Shaping a nanobody against the molybdopterin synthase sulfur carrier subunit

The surface this nanobody comes to cover is a patch of beta strands and adjoining loops, with hydrophobic, polar and charged side chains lying close together. It belongs to the molybdopterin synthase sulfur carrier subunit from Bacteroidota.

The target sequence: MDVILFGISREIVGMKKLTISTAENIQTVGALKQWMKQKYPQIEKLNSLAVAVDSEYADDDQTLVDENEVAIIPPVSGG

The starting nanobody: EVQLVESGGGLVQPGGSLRLSCTASGMFFEILTAGWYRQAPGNQRELAATITASEKTEYADSVKGRFTISRDKNTVYLQMNSLKPEDTAVYYCHLKIFDYGRKIFDYWGQGTQVTVSS

In silico complex, binder last:
Amino acid sequence: MDVILFGISREIVGMKKLTISTAENIQTVGALKQWMKQKYPQIEKLNSLAVAVDSEYADDDQTLVDENEVAIIPPVSGG
Amino acid sequence: EVQLVESGGGLVQPGGSLRLSCTASGMFFEILTAGWYRQAPGNQRELAATITASEKTEYADSVKGRFTISRDKNTVYLQMNSLKPEDTAVYYCHLKIFDYGRKIFDYWGQGTQVTVSS
């Protein structure tokens, strides 16, 4: 599953695109957020973190499949 | 706000090439999905090519192998090779853009004419 990173989240992860193995078994937007917070603890410092799935904002309960284009949308930070 | 500028259209002979450009400018936005659509007279607007933020591409069957979509920062390109009279249409850039105010917008270009004729 490919996760596209923007703004401060890109700086924290150090990548424009994060590829997550299907072995991690991330099935929802909420699970993705938790996985990212565990892998990259600085993510928890952000005031808010939104996720777009296939170019639309998604709730934490939304199911993810491998074909989805997932984007992490950090809060505005001025940098 | 975001401004969108298209360029690169024109008249070309069959077998020729053109490169379309679509540049988004402004502050505090990101392009999620970009694409080129085309509309010949009397027809509905149809997809020619799309590219995602991960640079995954899709093409209409009628243009596969001849057109290449790419993106660089805030500019989206369509390289059109081996052009045919059937490719004559108005080409529209389409961008799905988010601003950091958590809204996603669809932006359409005004269109650029591509004419393939002897």

Every structure and every change in binding here comes from computation, and none from measurement. Numbering runs sequentially along each chain and follows no antibody scheme. Mutations are always in the binder, and each round is compared with the parent, the best design so far.

We begin with Y100→W in CDR3. The starting design has no reliable placement on the target, so the tyrosine has no assignable contacts. With Y100→W, the binder is expected to bind much as before. It still finds no settled position, and we keep the original parent.

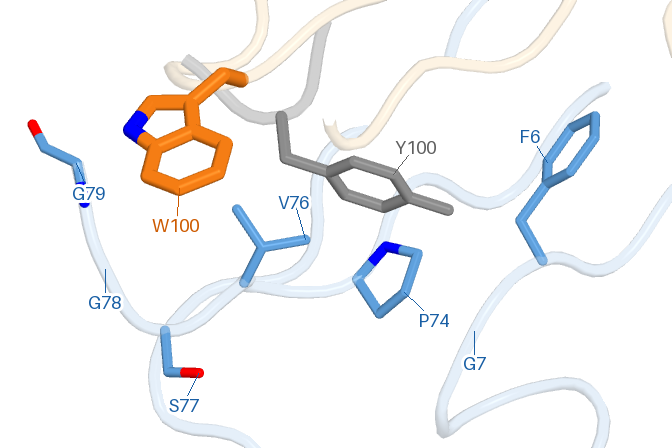
Y100→W near target F6, P74 and V76, with the old side chain gray, the new one orange and target residues blue. Each close-up shows one of several predicted models, with close polar atoms joined by dashes; the text goes by what most predictions agree on, which may be fewer bonds.

Round two is S54→G in CDR2, where the serine likewise has no known partner. The model says this strengthens the interface. The binder now docks convincingly, with the backbone of G54 hydrogen bonding to target E69. Glycine takes little room and allows unusual backbone angles, either of which could let the loop settle against the strand. This variant becomes the parent.

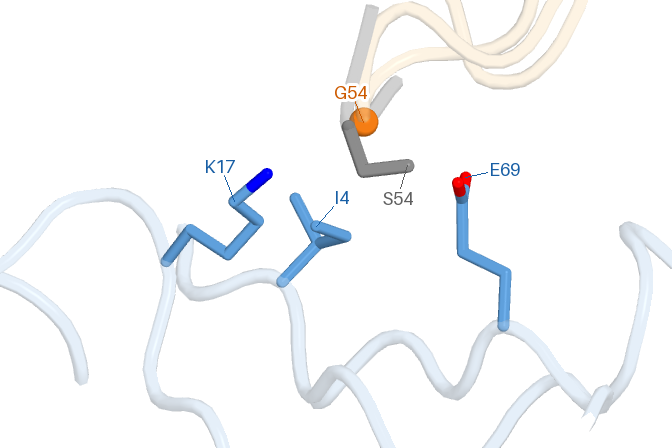
S54→G with target I4, K17 and E69.

Round three is L32→I + E55→L + G101→S. Binder L32, in CDR1, rests on target F6 and S55, while binder E55 grazes target E69 and G101 grazes V76. Introducing these mutations lowers the predicted affinity. I32 and L55 keep the old contacts, S101 has no lasting partner, and binder A53 gains target I4. However, binder Y100 leaves target P74, and binder R102 loses its backbone hydrogen bond to Y57. A disturbed CDR3 may be the cost, though we cannot blame any one mutation.

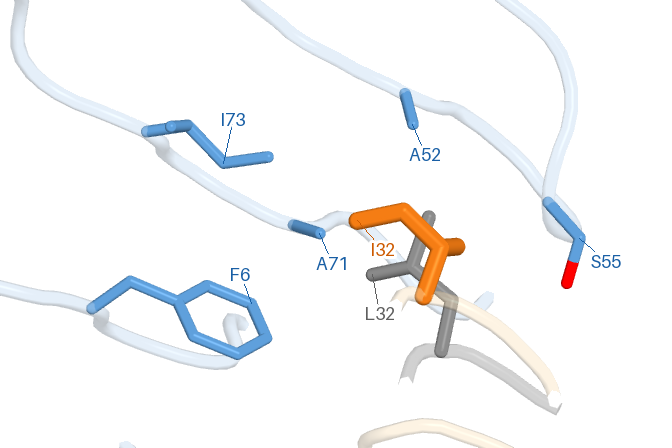
L32→I with target F6, S55 and I73.

Round four, L32→R, changes only the leucine lying against target F6 and S55. This variant is predicted to bind far less tightly than the parent. The model can no longer place it reliably, probably because a long, charged side chain fits poorly where leucine covers an aromatic ring.

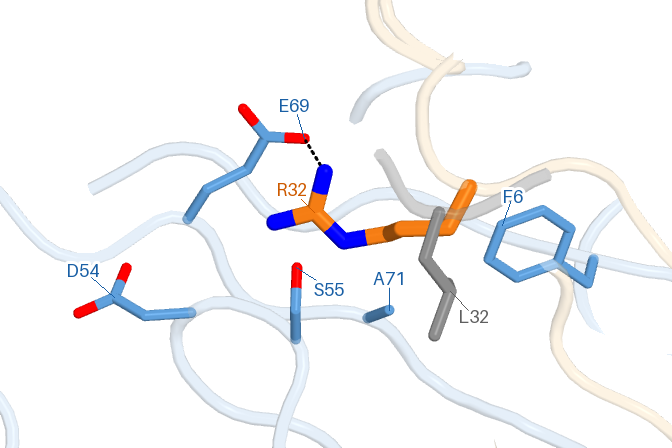
L32→R with target F6, D54, S55 and E69.

Round five is T33→I + F98→L. Binder T33 hydrogen bonds to target S55, and F98, in CDR3, lies against target F6 and I73. Owing to this pair, the complex is predicted to weaken. I33 touches S55 but has no hydroxyl to bond with, and L98 reaches I73 but not F6. Binder R102 gains target A50, while A53 loses a backbone hydrogen bond to E69 and Y100 leaves P74. Either mutation could be responsible.

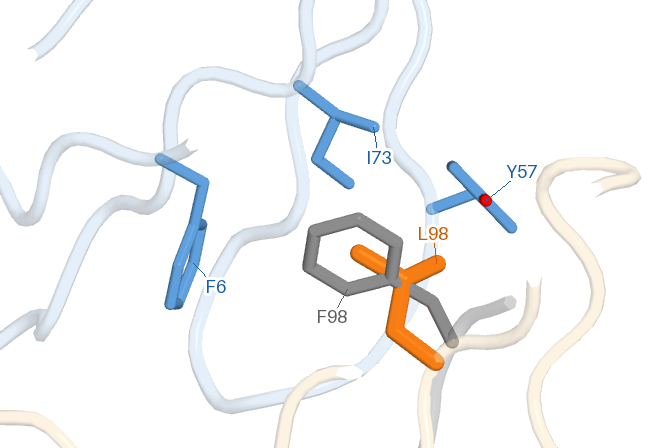
F98→L with target F6, Y57 and I73.

Round six is E30→K + K56→R. Binder E30 sits against target F6, and K56, in CDR2, only brushes E67 and E69. Think of this pair as a predicted upgrade to binding. K30 stays on F6, while R56 forms salt bridges with target D2 and E69 and hydrogen bonds to the backbone of E67 and N68. Binder R102 gains I73, and Y100 leaves P74. Arginine's broad guanidinium group suits this acidic corner, but E30→K also makes the binder more positive, and neither mutation is tested alone. Both pass into the new parent.

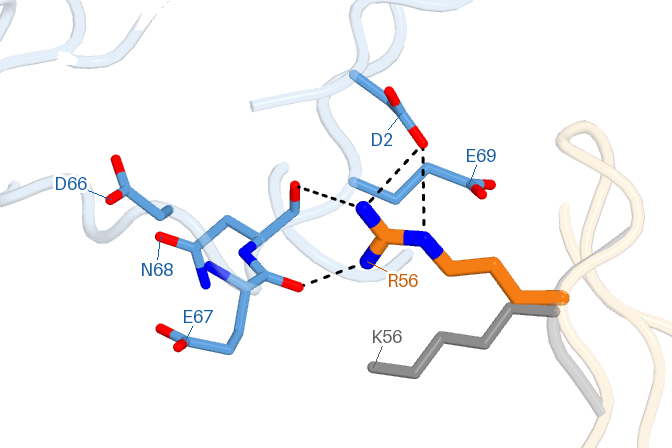
K56→R with target D2, E67, N68 and E69.

Round seven is I104→M, at a CDR3 residue resting on target E56 and Y57. With this mutation, the binder is predicted to bind more avidly. M104 keeps both neighbours and also reaches target S55, although binder K103 loses a backbone hydrogen bond to Y57. The longer, unbranched methionine probably follows the loop's surface more closely. We carry it forward.

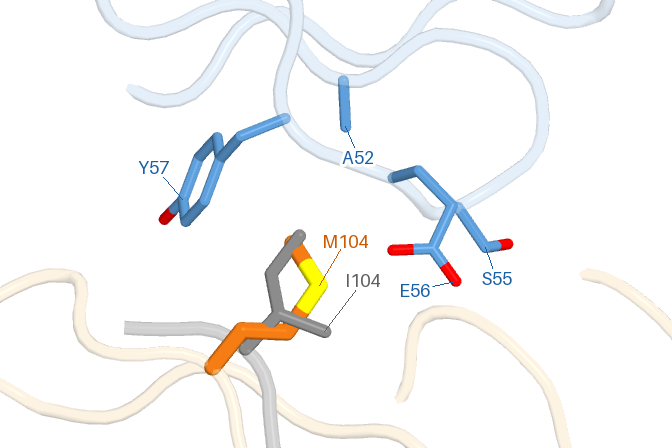
I104→M with target S55, E56 and Y57.

Round eight is F98→Q + K103→H. Binder F98 covers target F6 and I73, whereas K103 hardly meets Y57. The model says the interface weakens greatly, and no dependable docking remains. Putting a polar amide on a hydrophobic patch is the likelier cause, but the histidine may contribute.

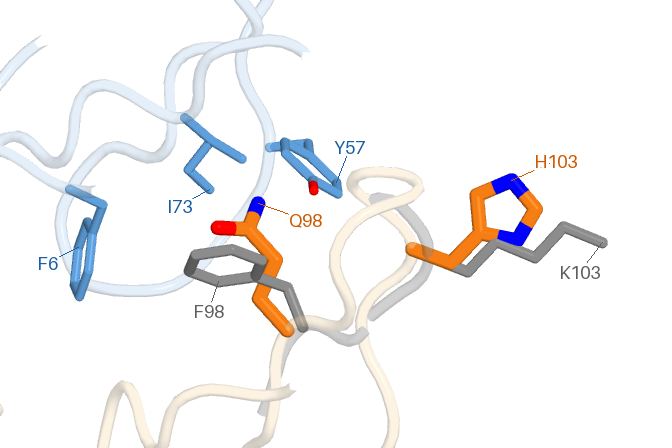
F98→Q + K103→H laid onto the parent's pose, with target F6, Y57 and I73.

Round nine is T52→I + A53→I + G54→D, all in CDR2. The T52 side chain and G54 backbone hydrogen bond to target E69, and A53 lightly touches I4, F6 and E69. Introducing the three sharply lowers the predicted affinity, leaving the binder without a clear placement. Plausible causes include the lost hydroxyl, added bulk in a close-fitting loop, and an aspartate beside the negative E69.

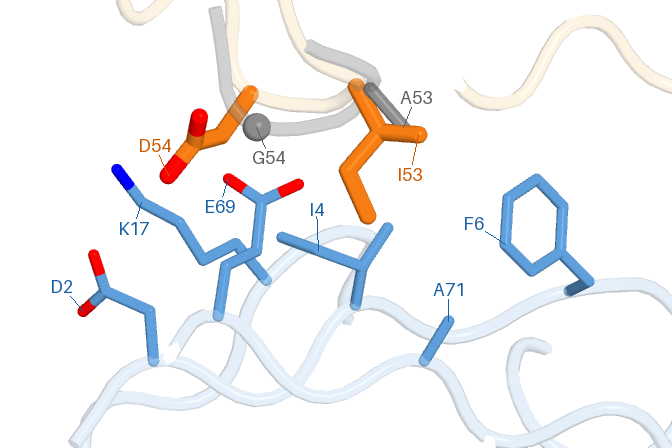
A53→I + G54→D laid onto the parent's pose, with target I4, F6, K17 and E69.

Round ten is T33→N, replacing the threonine that hydrogen bonds to target S55. This variant is expected to bind less tightly than the parent. N33 makes only glancing contact with S55. Asparagine is polar too, but its geometry apparently fails to reproduce the bond.

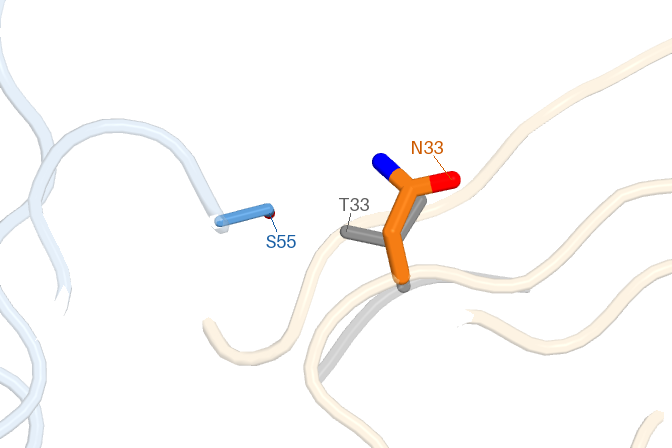
T33→N with target S55.

Round eleven is F28→Y + L32→P + R56→A. Binder F28, in CDR1, rests on target V76, and L32 on F6. R56 pairs with D2, bonds to the E67 backbone and lies along E69. Owing to these mutations, the complex is expected to weaken severely, and its arrangement becomes uncertain. Proline may distort CDR1 and alanine cannot form a salt bridge, so we learn little about the tyrosine.

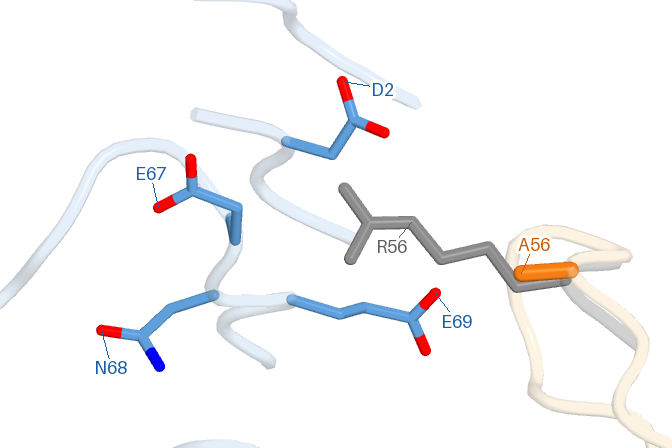
R56→A laid onto the parent's pose, with target D2, E67, N68 and E69.

Round twelve is T33→N + T52→R + G101→R. Binder T33 and T52 hydrogen bond to target S55 and E69 respectively, and G101 has no stable contact. Think of the combination as an upgrade in modelled binding. R52 forms a salt bridge with target D54, bonds to the E67 backbone and lies along E69. Binder A53 now meets I4 and bonds through its backbone to E69, and the G54 backbone reaches K17. Meanwhile binder R56 comes off E69 and Y100 eases off V76. Since N33 is unfavorable alone and again just skims S55, and R101 finds no steady partner, R52 is the likeliest source of the gain. All three enter the parent.

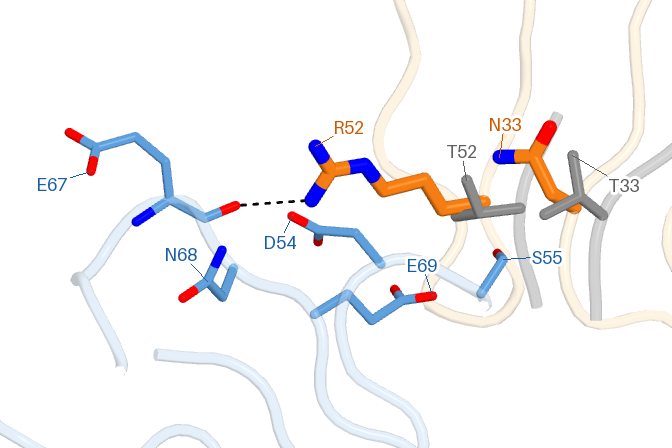
T52→R + T33→N with target D54, S55, E67 and E69.

Round thirteen is R102→P in CDR3. This arginine hydrogen bonds to the target's S48 side chain and the backbone of S48 and I73, and lies along I73, P74 and P75. Its own backbone bonds to Y57. With R102→P, the binder is predicted to bind far less avidly. P102 touches Y57 and I73 but makes none of those bonds, and binder G54 loses K17. New contacts from binder K96 to S55 and from Y100 to F6 and V76 evidently do not compensate. Proline lacks both arginine's reach and its hydrogen bond donors.

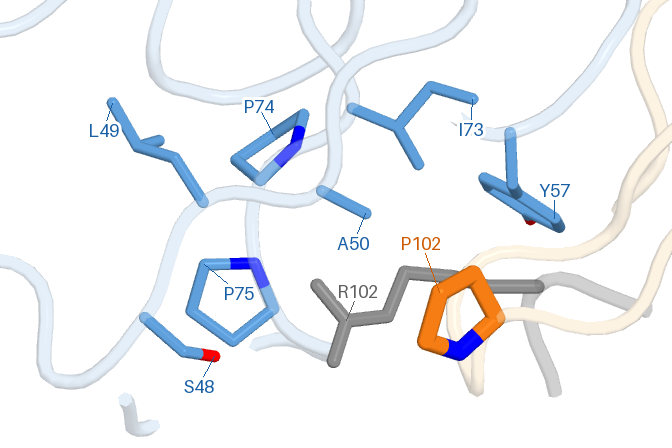
R102→P with target S48, Y57, I73, P74 and P75.

Round fourteen is R52→T + R56→E + R102→L. Binder R52 and R56 pair with target D54 and D2, and R102 stretches from S48 across I73 to P75. The model says this greatly weakens the interface, and it finds no trustworthy placement. All of these arginine contacts are given up together, and the new glutamate would probably be repelled by target D2.

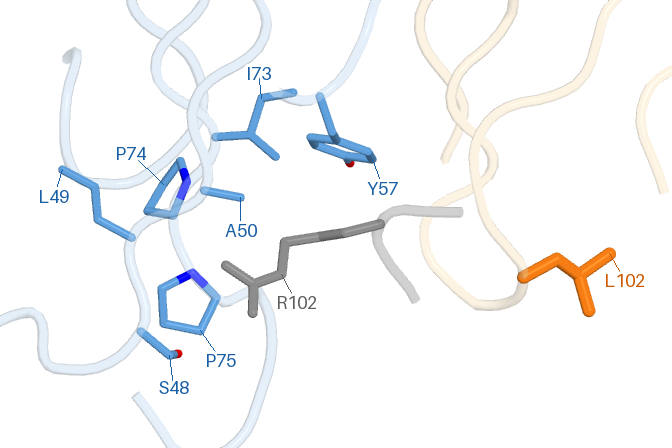
R102→L laid onto the parent's pose, with target S48, Y57, I73 and P75.

Round fifteen, R102→I, again replaces the arginine bonded to target S48, I73 and Y57. Introducing it lowers the predicted affinity by a large margin. I102 keeps the backbone bond to Y57 and touches Y57 and P75, but the bonds to S48 and I73 are gone. Binder G54 loses K17, and K96 trades its hydrogen bond to the S55 backbone for simple contact. Read alongside proline, this suggests that nonpolar contact cannot replace arginine's long reach and polar tip.

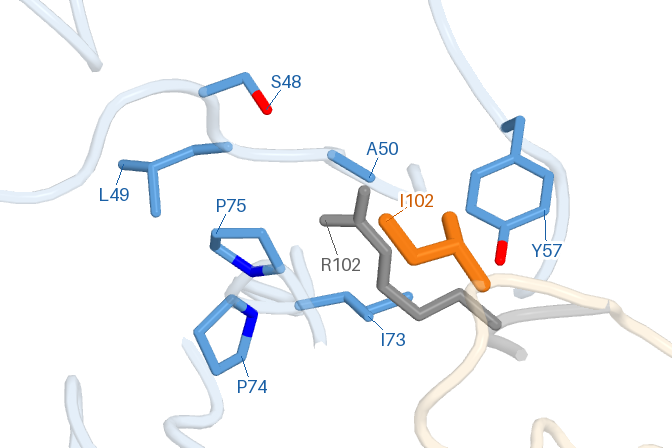
R102→I with target S48, Y57, I73 and P75.

Round sixteen is F28→L + Y100→F. Binder F28 lies against target V76, which Y100 only brushes. This variant is expected to bind about as well as the parent. L28 has no persistent contact, F100 still brushes V76, and binder R56 loses its bond to the E67 backbone. The contact with V76 seems to contribute little. The parent stays.

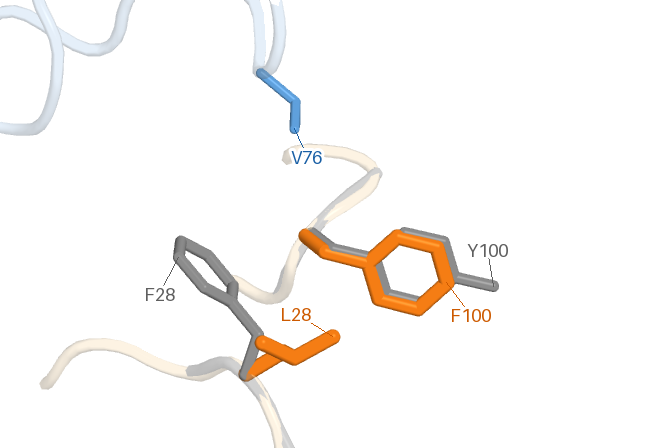
F28→L + Y100→F with target V76.

Round seventeen is R56→H + F98→R. Binder R56 engages target D2 and the E67 backbone, and F98 covers F6 and I73. Owing to this pair, the complex is predicted to weaken greatly, with no reliable docking left. Histidine is shorter and mostly neutral, while arginine at 98 puts charge on a hydrophobic patch. Either could explain the loss.

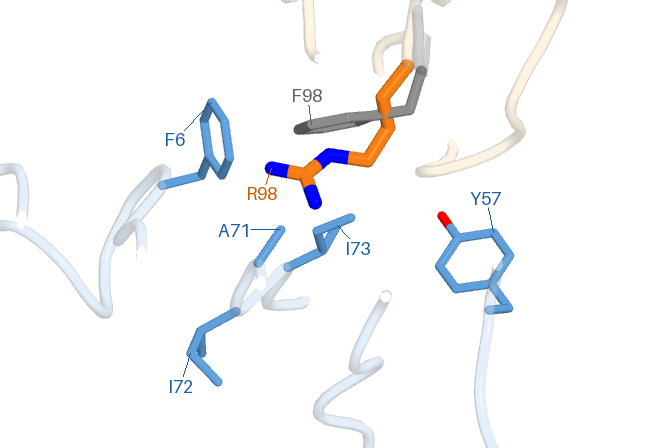
F98→R laid onto the parent's pose, with target F6, Y57 and I73.

Round eighteen is R52→K, at the arginine that pairs with target D54, bonds to the E67 backbone and lies along E69. Think of it as a large predicted downgrade to binding. K52 keeps only the contact with E69, and binder G54 loses K17. Charge alone appears insufficient, probably because lysine's single amino group cannot span D54 and E67 as a guanidinium can.

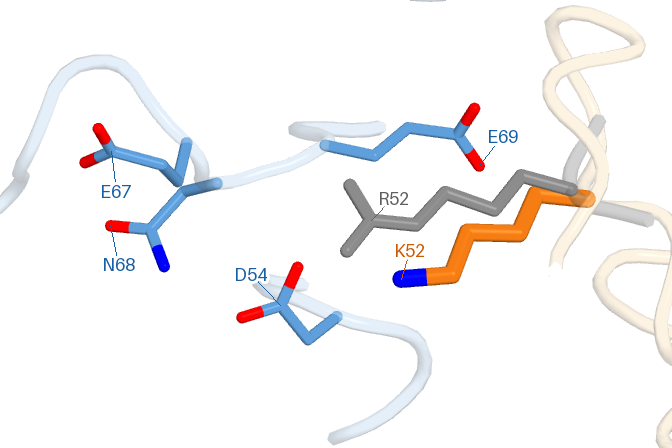
R52→K with target D54, E67 and E69.

The best design overall is the one from round twelve, carrying E30→K + T33→N + T52→R + S54→G + K56→R + G101→R + I104→M. It docks confidently and is predicted to bind far better than the start.

Its sequence: EVQLVESGGGLVQPGGSLRLSCTASGMFFKILNAGWYRQAPGNQRELAATIRAGERTEYADSVKGRFTISRDKNTVYLQMNSLKPEDTAVYYCHLKIFDYRRKMFDYWGQGTQVTVSS

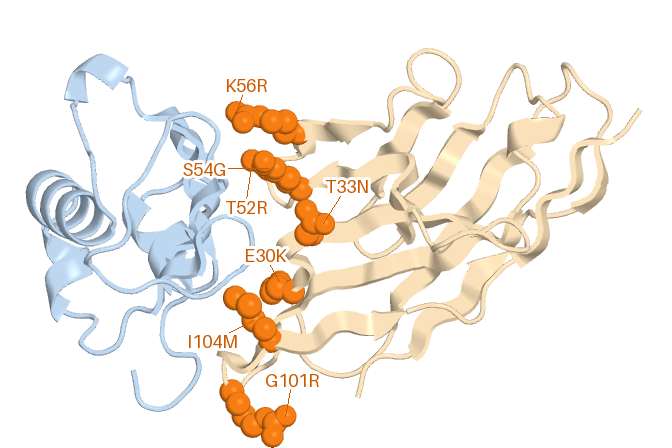
The whole final complex, with the target pale blue, the binder pale orange and side chains that differ from the start as orange spheres.

What does this target want from a binder? The predictions favor hydrophobic cover for its F6 and I73, supplied by binder L32 and F98, and a flexible methionine at 104 along its S55 to Y57 loop. For the acidic region around target D2, D54 and E69, they favor arginines at binder 52 and 56, with a glycine at 54 whose backbone can approach E69 and K17. They also favor arginine at 102, reaching target S48 and the I73 backbone. Single mutations support the choices at 32, 52, 54, 102 and 104, while the case for 56 and 98 rests on combined changes.

Binder positions 28 and 100 look more tolerant, and N33 may simply be a passenger, since threonine fares better in the direct comparison. The predictions argue against charged or polar side chains at 32 and 98, bulky or acidic ones in the close-fitting stretch of CDR2, nonpolar replacements at 102, and treating lysine as a stand-in for arginine at 52.